Engineer: The target is an ArsR family transcriptional regulator from Candidatus Woesearchaeota, possibly just one domain, and the binder is a nanobody.

Target: MERRSKDQIIKEIIKILEKGELSVNEIARKIKANWSTTNNALELLKGLEIVKEIITTPKIRIFRLIKKKG

Starting nanobody: QVQLVESGGGLVQAGDSLTLSCAASGRTSSINVMGWFRQHPGKEREFVASIIVKIGITYYADSVKGRFTISRDDVKNMVYLQMNSLKPEDTAVYYCAAVVRGLLYKDPSDADYWGQGTQVTVSS

Folding the sequences together gives this model.
Amino acid sequence: MERRSKDQIIKEIIKILEKGELSVNEIARKIKANWSTTNNALELLKGLEIVKEIITTPKIRIFRLIKKKG
Amino acid sequence: QVQLVESGGGLVQAGDSLTLSCAASGRTSSINVMGWFRQHPGKEREFVASIIVKIGITYYADSVKGRFTISRDDVKNMVYLQMNSLKPEDTAVYYCAAVVRGLLYKDPSDADYWGQGTQVTVSS
């Protein structure tokens, strides 16, 4: 049984998003966490303006890291 | 606007410890991440450490892991870099940096604000 802190899950999410945008389901699969845990971490990161949700449909939510434009 | 002021630099011997401080003032509530970069003579600025200020998550360059610790005083808008087991290759100008949106742990161009820098010199 894997016991990861919330901080560790957040770091893993940030790391996989460095390579591009991903859906909640893709992120959850890659970090081996349930959807609810993954979604809650992404909502936290979105509220902190570290990630942004770039696609929201009834079926899919896609996130990316916020990059400084200038 | 945000102003960043570093302090704590100096000349030390290899193996010594040193603590750098960065004071943030102005519109500090907008800051998401604070951190440290350093610039070796003739080189570009390189990432050292950062902290996501509201949740305390930290990042470190591989070259300083286990030796340096970044921390924040939640009340004073201060960020500290505790540098232990200093080596001559740690000699550099250390810059405090802050970003309003996104992360700050690789690319110095991501920073919104910079301090003026503090010199750390480690003699062998």

How does it sit?

Analyst: All structures and binding changes here are a model's predictions, not observations. Numbering is sequential along each chain. In CDR2, I57 and Y59 rest against the target's helical K11, with I57 also reaching D7 and I10. I52 meets target I50, while K54, I55 and CDR1's N32 gather at target L48. In CDR3, L103 covers target I14 and I50, Y105 hydrogen-bonds to target E18, and R101 and D112 form salt bridges with target E49 and K68, respectively.

Engineer: Does Y59→W weaken or strengthen the binder's grip?

Analyst: It strengthens the predicted grip. Tyrosine lies against target K11, while tryptophan reaches both K11 and I14. Its broader ring probably covers more of the helix's nonpolar surface. This mutant becomes the parent sequence.

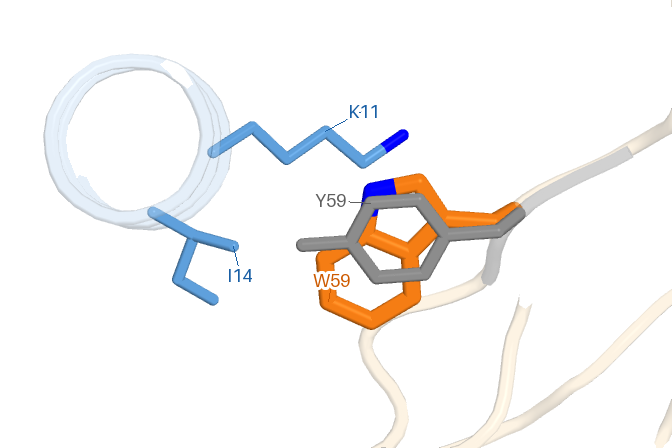
Y59→W beside target K11 and I14, with the old side chain gray, the new one orange and target residues blue. Throughout, dashed lines are the polar contacts of just the one model drawn; the text follows the consensus of the predictions, so the two can differ.

Engineer: Where does S109→R fall: stronger binder, weaker binder or no change?

Analyst: No real change is predicted. Serine and arginine at this CDR3 position both only graze target K68, so the added charge seems to find no partner. The parent sequence stays.

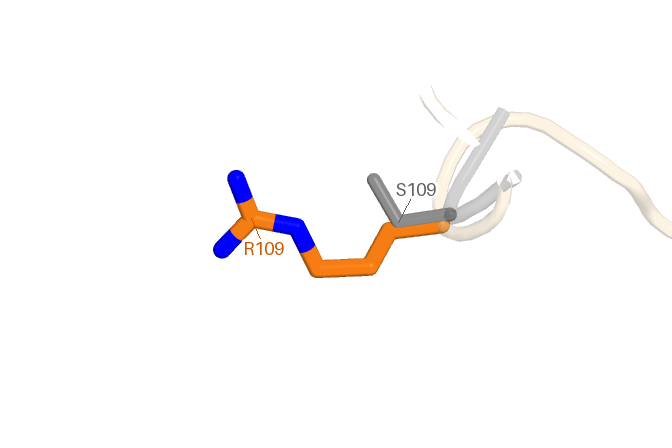
S109→R, with no target residue near enough to draw.

Engineer: Is binding stronger or weaker with I52→L?

Analyst: Neither, it is computed to be about equal. Isoleucine sits against target I50, whereas leucine brushes L48 and I50. Both suit a hydrophobic patch, which may explain the tie. I52 stays.

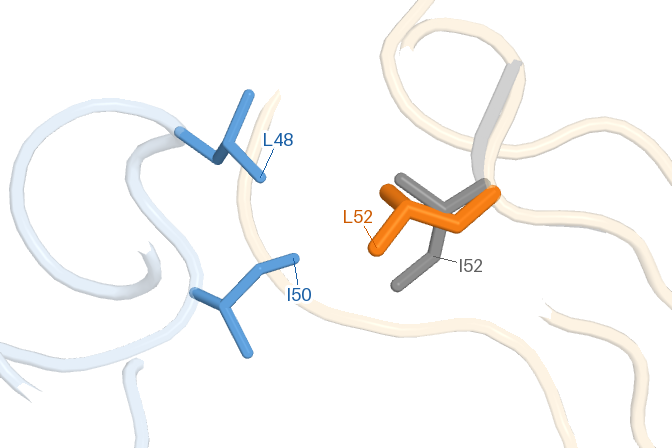
I52→L near target L48 and I50.

Engineer: What does A111→Y do to the grip?

Analyst: It weakens it in the model. Either residue only skims target K68. The binder's D110 gains a backbone hydrogen bond to K68, but its R101 loses packing against target E49 and its K106 loses a salt bridge to target E18. The bulky ring may be shifting CDR3, and A111 is kept.

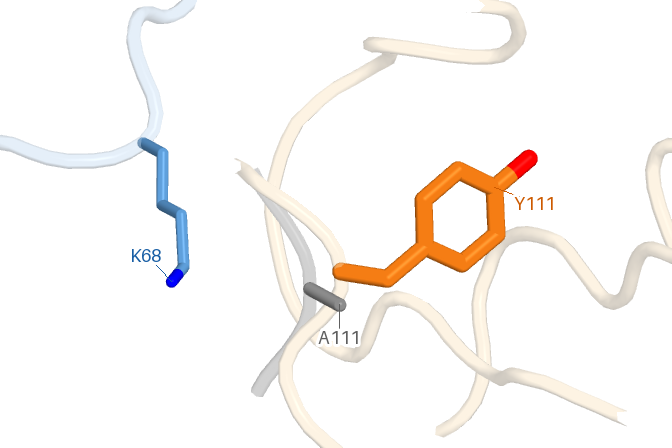
A111→Y beside target K68.

Engineer: How would you class S109→Q: stronger, weaker or unchanged?

Analyst: Unchanged, by prediction. Glutamine, like serine, has only glancing contact with target K68, and it is not carried forward.

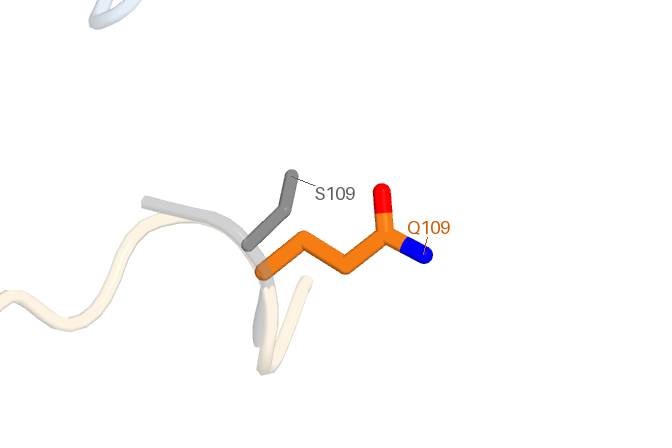
S109→Q, with no target residue within drawing range.

Engineer: Stronger or weaker for Y105→K?

Analyst: Stronger, as modelled. The hydrogen bond to target E18 becomes a salt bridge, although the binder's neighboring K106 gives up its own bridge to E18. Position 105 may be the better place from which to pair with that acid. K105 joins the parent sequence.

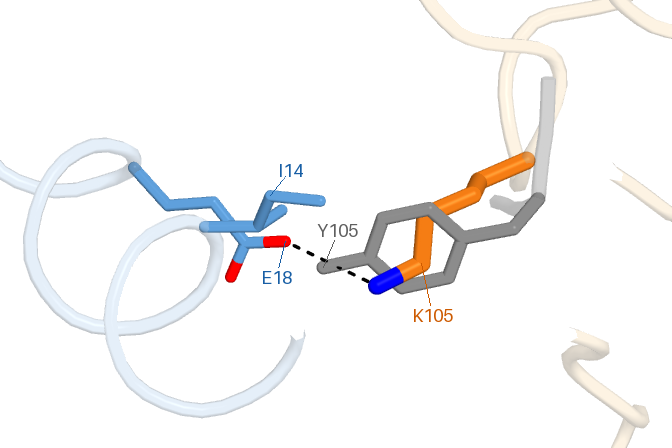
Y105→K near target I14 and E18.

Engineer: Does G102→W + K105→R + S109→E loosen or tighten the grip?

Analyst: It is predicted to loosen it greatly. The model cannot place this mutant reliably, so its contacts are unknown. In the parent sequence, which stays, G102 makes a backbone-to-backbone hydrogen bond with target E49. Such a close approach may leave no room for tryptophan, but the three substitutions cannot be judged separately.

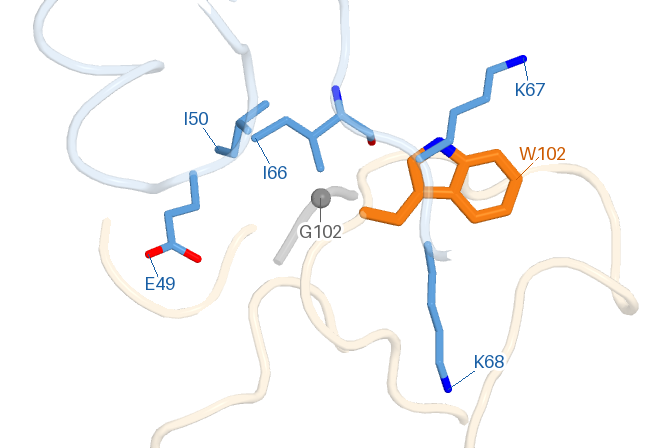
G102→W near target E49, I50, I66, K67 and K68.

Engineer: Which bin for I57→W + T58→K + S109→N: stronger, weaker or no change?

Analyst: Much weaker in the prediction, again without a dependable pose. Before the change, I57 fits against target D7, I10 and K11, and T58's backbone bonds to K11. Tryptophan might crowd that spot and lysine might repel K11, though neither is tested alone. None is kept.

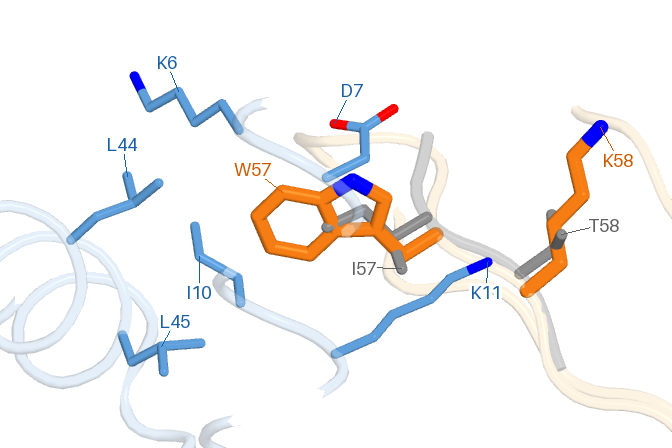
I57→W + T58→K among target K6, D7, I10, K11, L44 and L45.

Engineer: Does T58→A + V99→P + S109→R bind more strongly or more weakly?

Analyst: More strongly, the model predicts. A58 keeps the backbone bond to target K11, which needs no threonine side chain. Position 99 in CDR3 has no lasting target contact either way, 109 still grazes target K68, and the binder's I55 leaves target L48. These contacts don't explain the gain. Proline might stiffen the loop, and S109→R alone was neutral earlier, but no single substitution can be credited. All three enter the parent sequence.

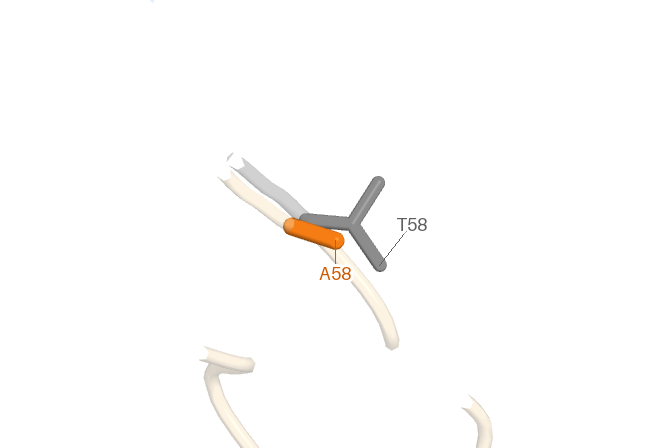
T58→A, with no target residue close enough to show.

Engineer: Does R109→T weaken or strengthen the hold?

Analyst: Neither, the expected hold is essentially the same. Threonine stays at the fringe of target K68, and the binder's D112 loses its packing against that lysine at no evident cost. R109 remains.

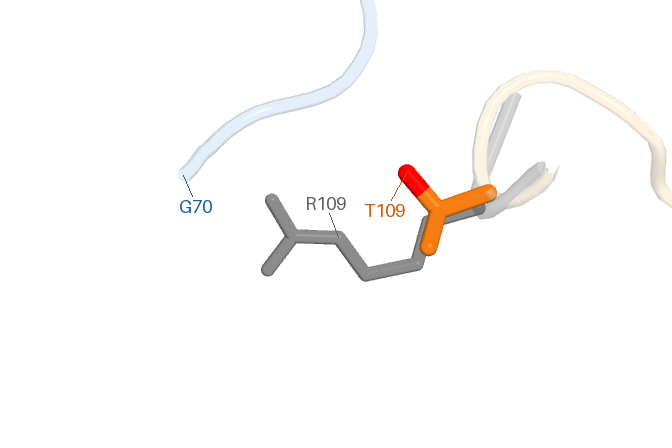
R109→T near target G70.

Engineer: Is K105→L a stronger binder, a weaker one or no different?

Analyst: A far weaker one, as computed. Leucine cannot replace the salt bridge to target E18 and finds no stable contact. The binder's L103 also moves from target I14 and I50 to I66, K67 and K68, and D112 stops packing against K68. This suggests that the E18 pairing helps hold CDR3 in place, so K105 stays.

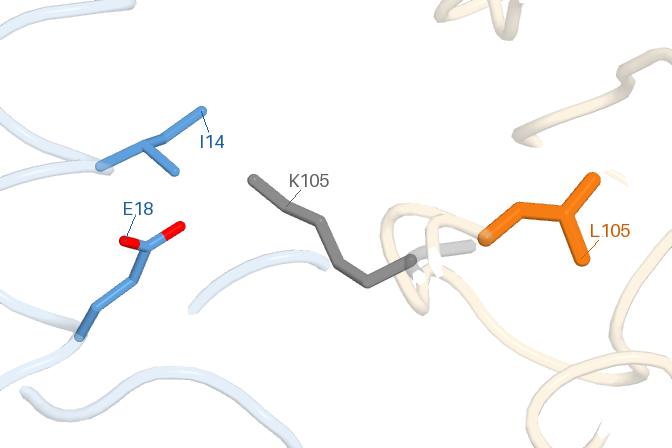
K105→L near target I14 and E18.

Engineer: And I57→Y, stronger or weaker?

Analyst: Predicted binding is much weaker. Tyrosine trades target D7 and I10 for I14, keeping K11. The binder's A58 and W59 both lose their hold on K11, while its I55 shifts from target L44 to I10 and its V33 settles against target I50. The ring seems too large for isoleucine's niche and displaces its neighbors. I57 is retained.

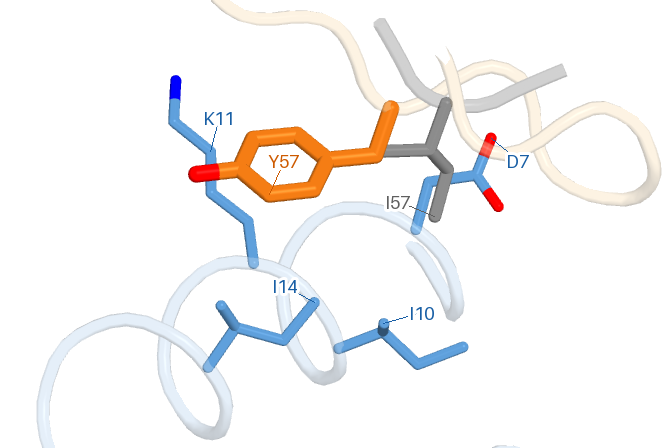
I57→Y among target D7, I10, K11 and I14.

Engineer: How does W59→Y + K105→R + R109→S affect the grip?

Analyst: It weakens the modelled grip. Arginine keeps the salt bridge to target E18 and lies against it, and serine still skims target K68. Tyrosine, however, only brushes target I14, where tryptophan covers K11 and I14. The binder's A58 loses its bond to K11, and I55 moves from target L44 to I10. Losing tryptophan is a plausible cause, given the earlier Y59→W result, but it is not isolated here. The parent sequence stands.

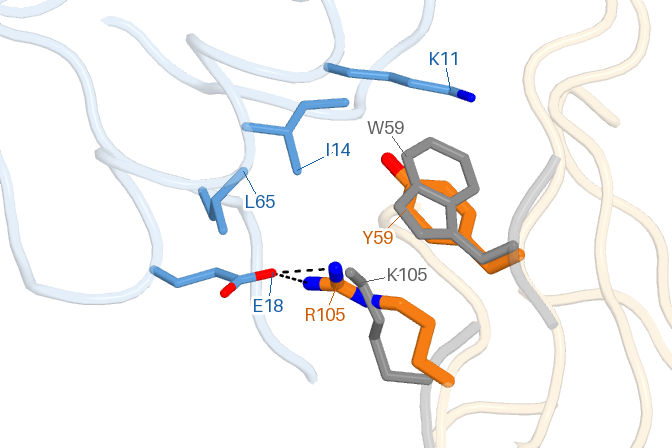
K105→R + W59→Y with target K11, I14, E18 and L65.

Engineer: Where would you put V33→A + R101→A + R109→D: stronger, weaker or unchanged?

Analyst: Weaker, according to the prediction. A33 in CDR1 loses valine's light touch on target I50, and A101 hardly reaches target E49 and I66, which arginine lies along. The binder's I52 also leaves I50. A new backbone bond from D109 to target K68 and I55's return to target L48 apparently cannot offset the thinner packing. The mutant is dropped.

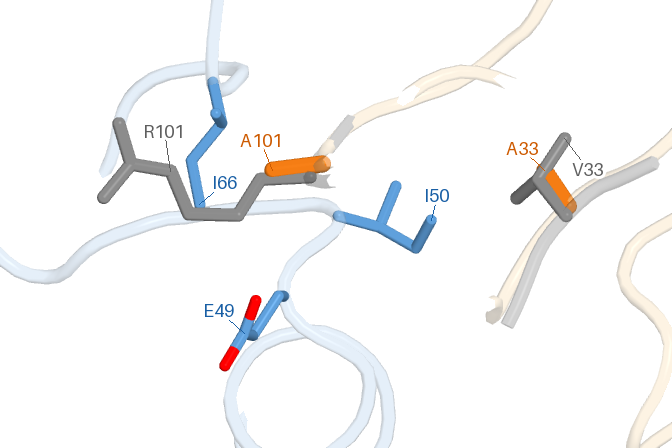
R101→A + V33→A near target E49, I50 and I66.

Engineer: Is I52→W + G102→V + D112→Y stronger or weaker?

Analyst: Far weaker in the model, with no trustworthy placement. The substitutions add bulk at target I50 and E49 and remove the acid that pairs with target K68. Any could be responsible, although both mutants that replace G102 lose their pose. The parent sequence is unchanged.

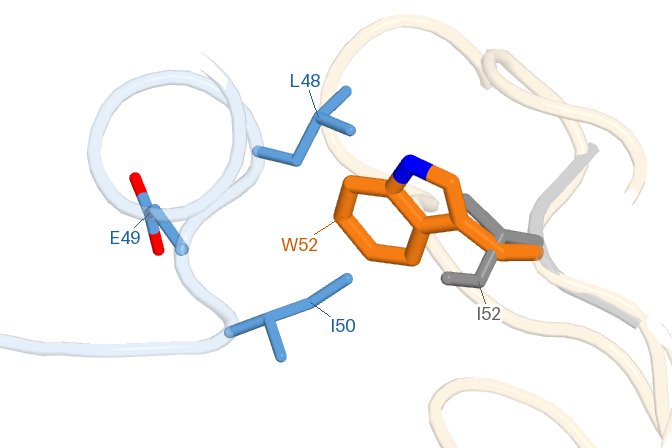
I52→W laid onto the parent sequence's pose, beside target L48, E49 and I50.

Engineer: Does K54→I + L103→I + D112→G strengthen or weaken the grip?

Analyst: It is expected to weaken it. I54 only grazes target L48, which lysine's long chain rests against. I103 keeps target I50 but loses I14, and G112 forfeits the salt bridge to target K68. The binder's V33 gains packing against I50, evidently too little to compensate. The losses cannot be apportioned, and none of these substitutions is kept.

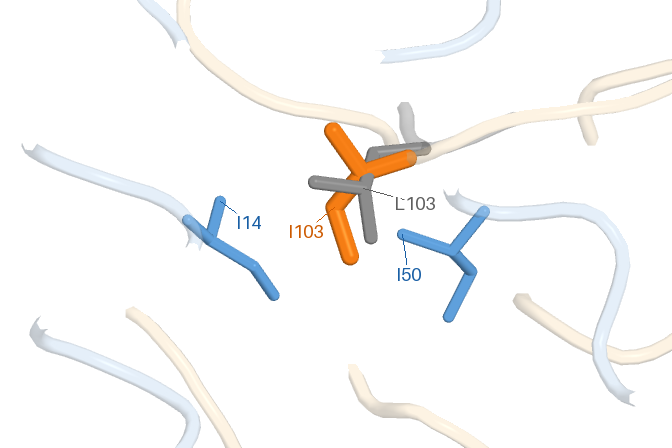
L103→I beside target I14 and I50.

Engineer: Which design is best overall?

Analyst: The one carrying T58→A + Y59→W + V99→P + Y105→K + S109→R. It is predicted to bind far better than the start, with a confidently modelled interface.

Final nanobody: QVQLVESGGGLVQAGDSLTLSCAASGRTSSINVMGWFRQHPGKEREFVASIIVKIGIAWYADSVKGRFTISRDDVKNMVYLQMNSLKPEDTAVYYCAAPVRGLLKKDPRDADYWGQGTQVTVSS

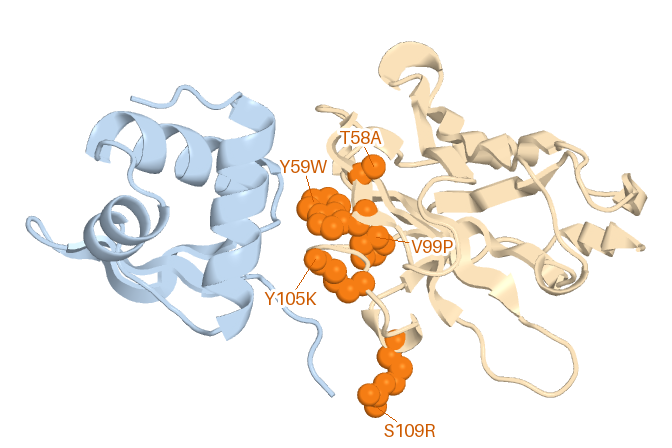
The whole final complex, with the target pale blue, the binder pale orange and side chains that differ from the start as orange spheres.

Engineer: What does this target want from a binder?

Analyst: The predictions favor nonpolar coverage flanked by charge pairs. Single substitutions give the clearest evidence: tryptophan at binder position 59 over target K11 and I14, compact isoleucine at 57 against target D7, I10 and K11, and a positive side chain at 105 facing target E18.

Combined mutants suggest, less firmly, keeping binder L103 across target I14 and I50, R101 along target E49 and I66, K54 against target L48, D112 paired with target K68, and glycine at 102, whose backbone bonds to target E49. Position 52 accepts isoleucine or leucine near target I50, alanine suffices at 58, and 109 tolerates varied polar residues. The predictions argue against tyrosine at 57 or 111, a hydrophobic replacement for K105, and probably any added bulk at 102.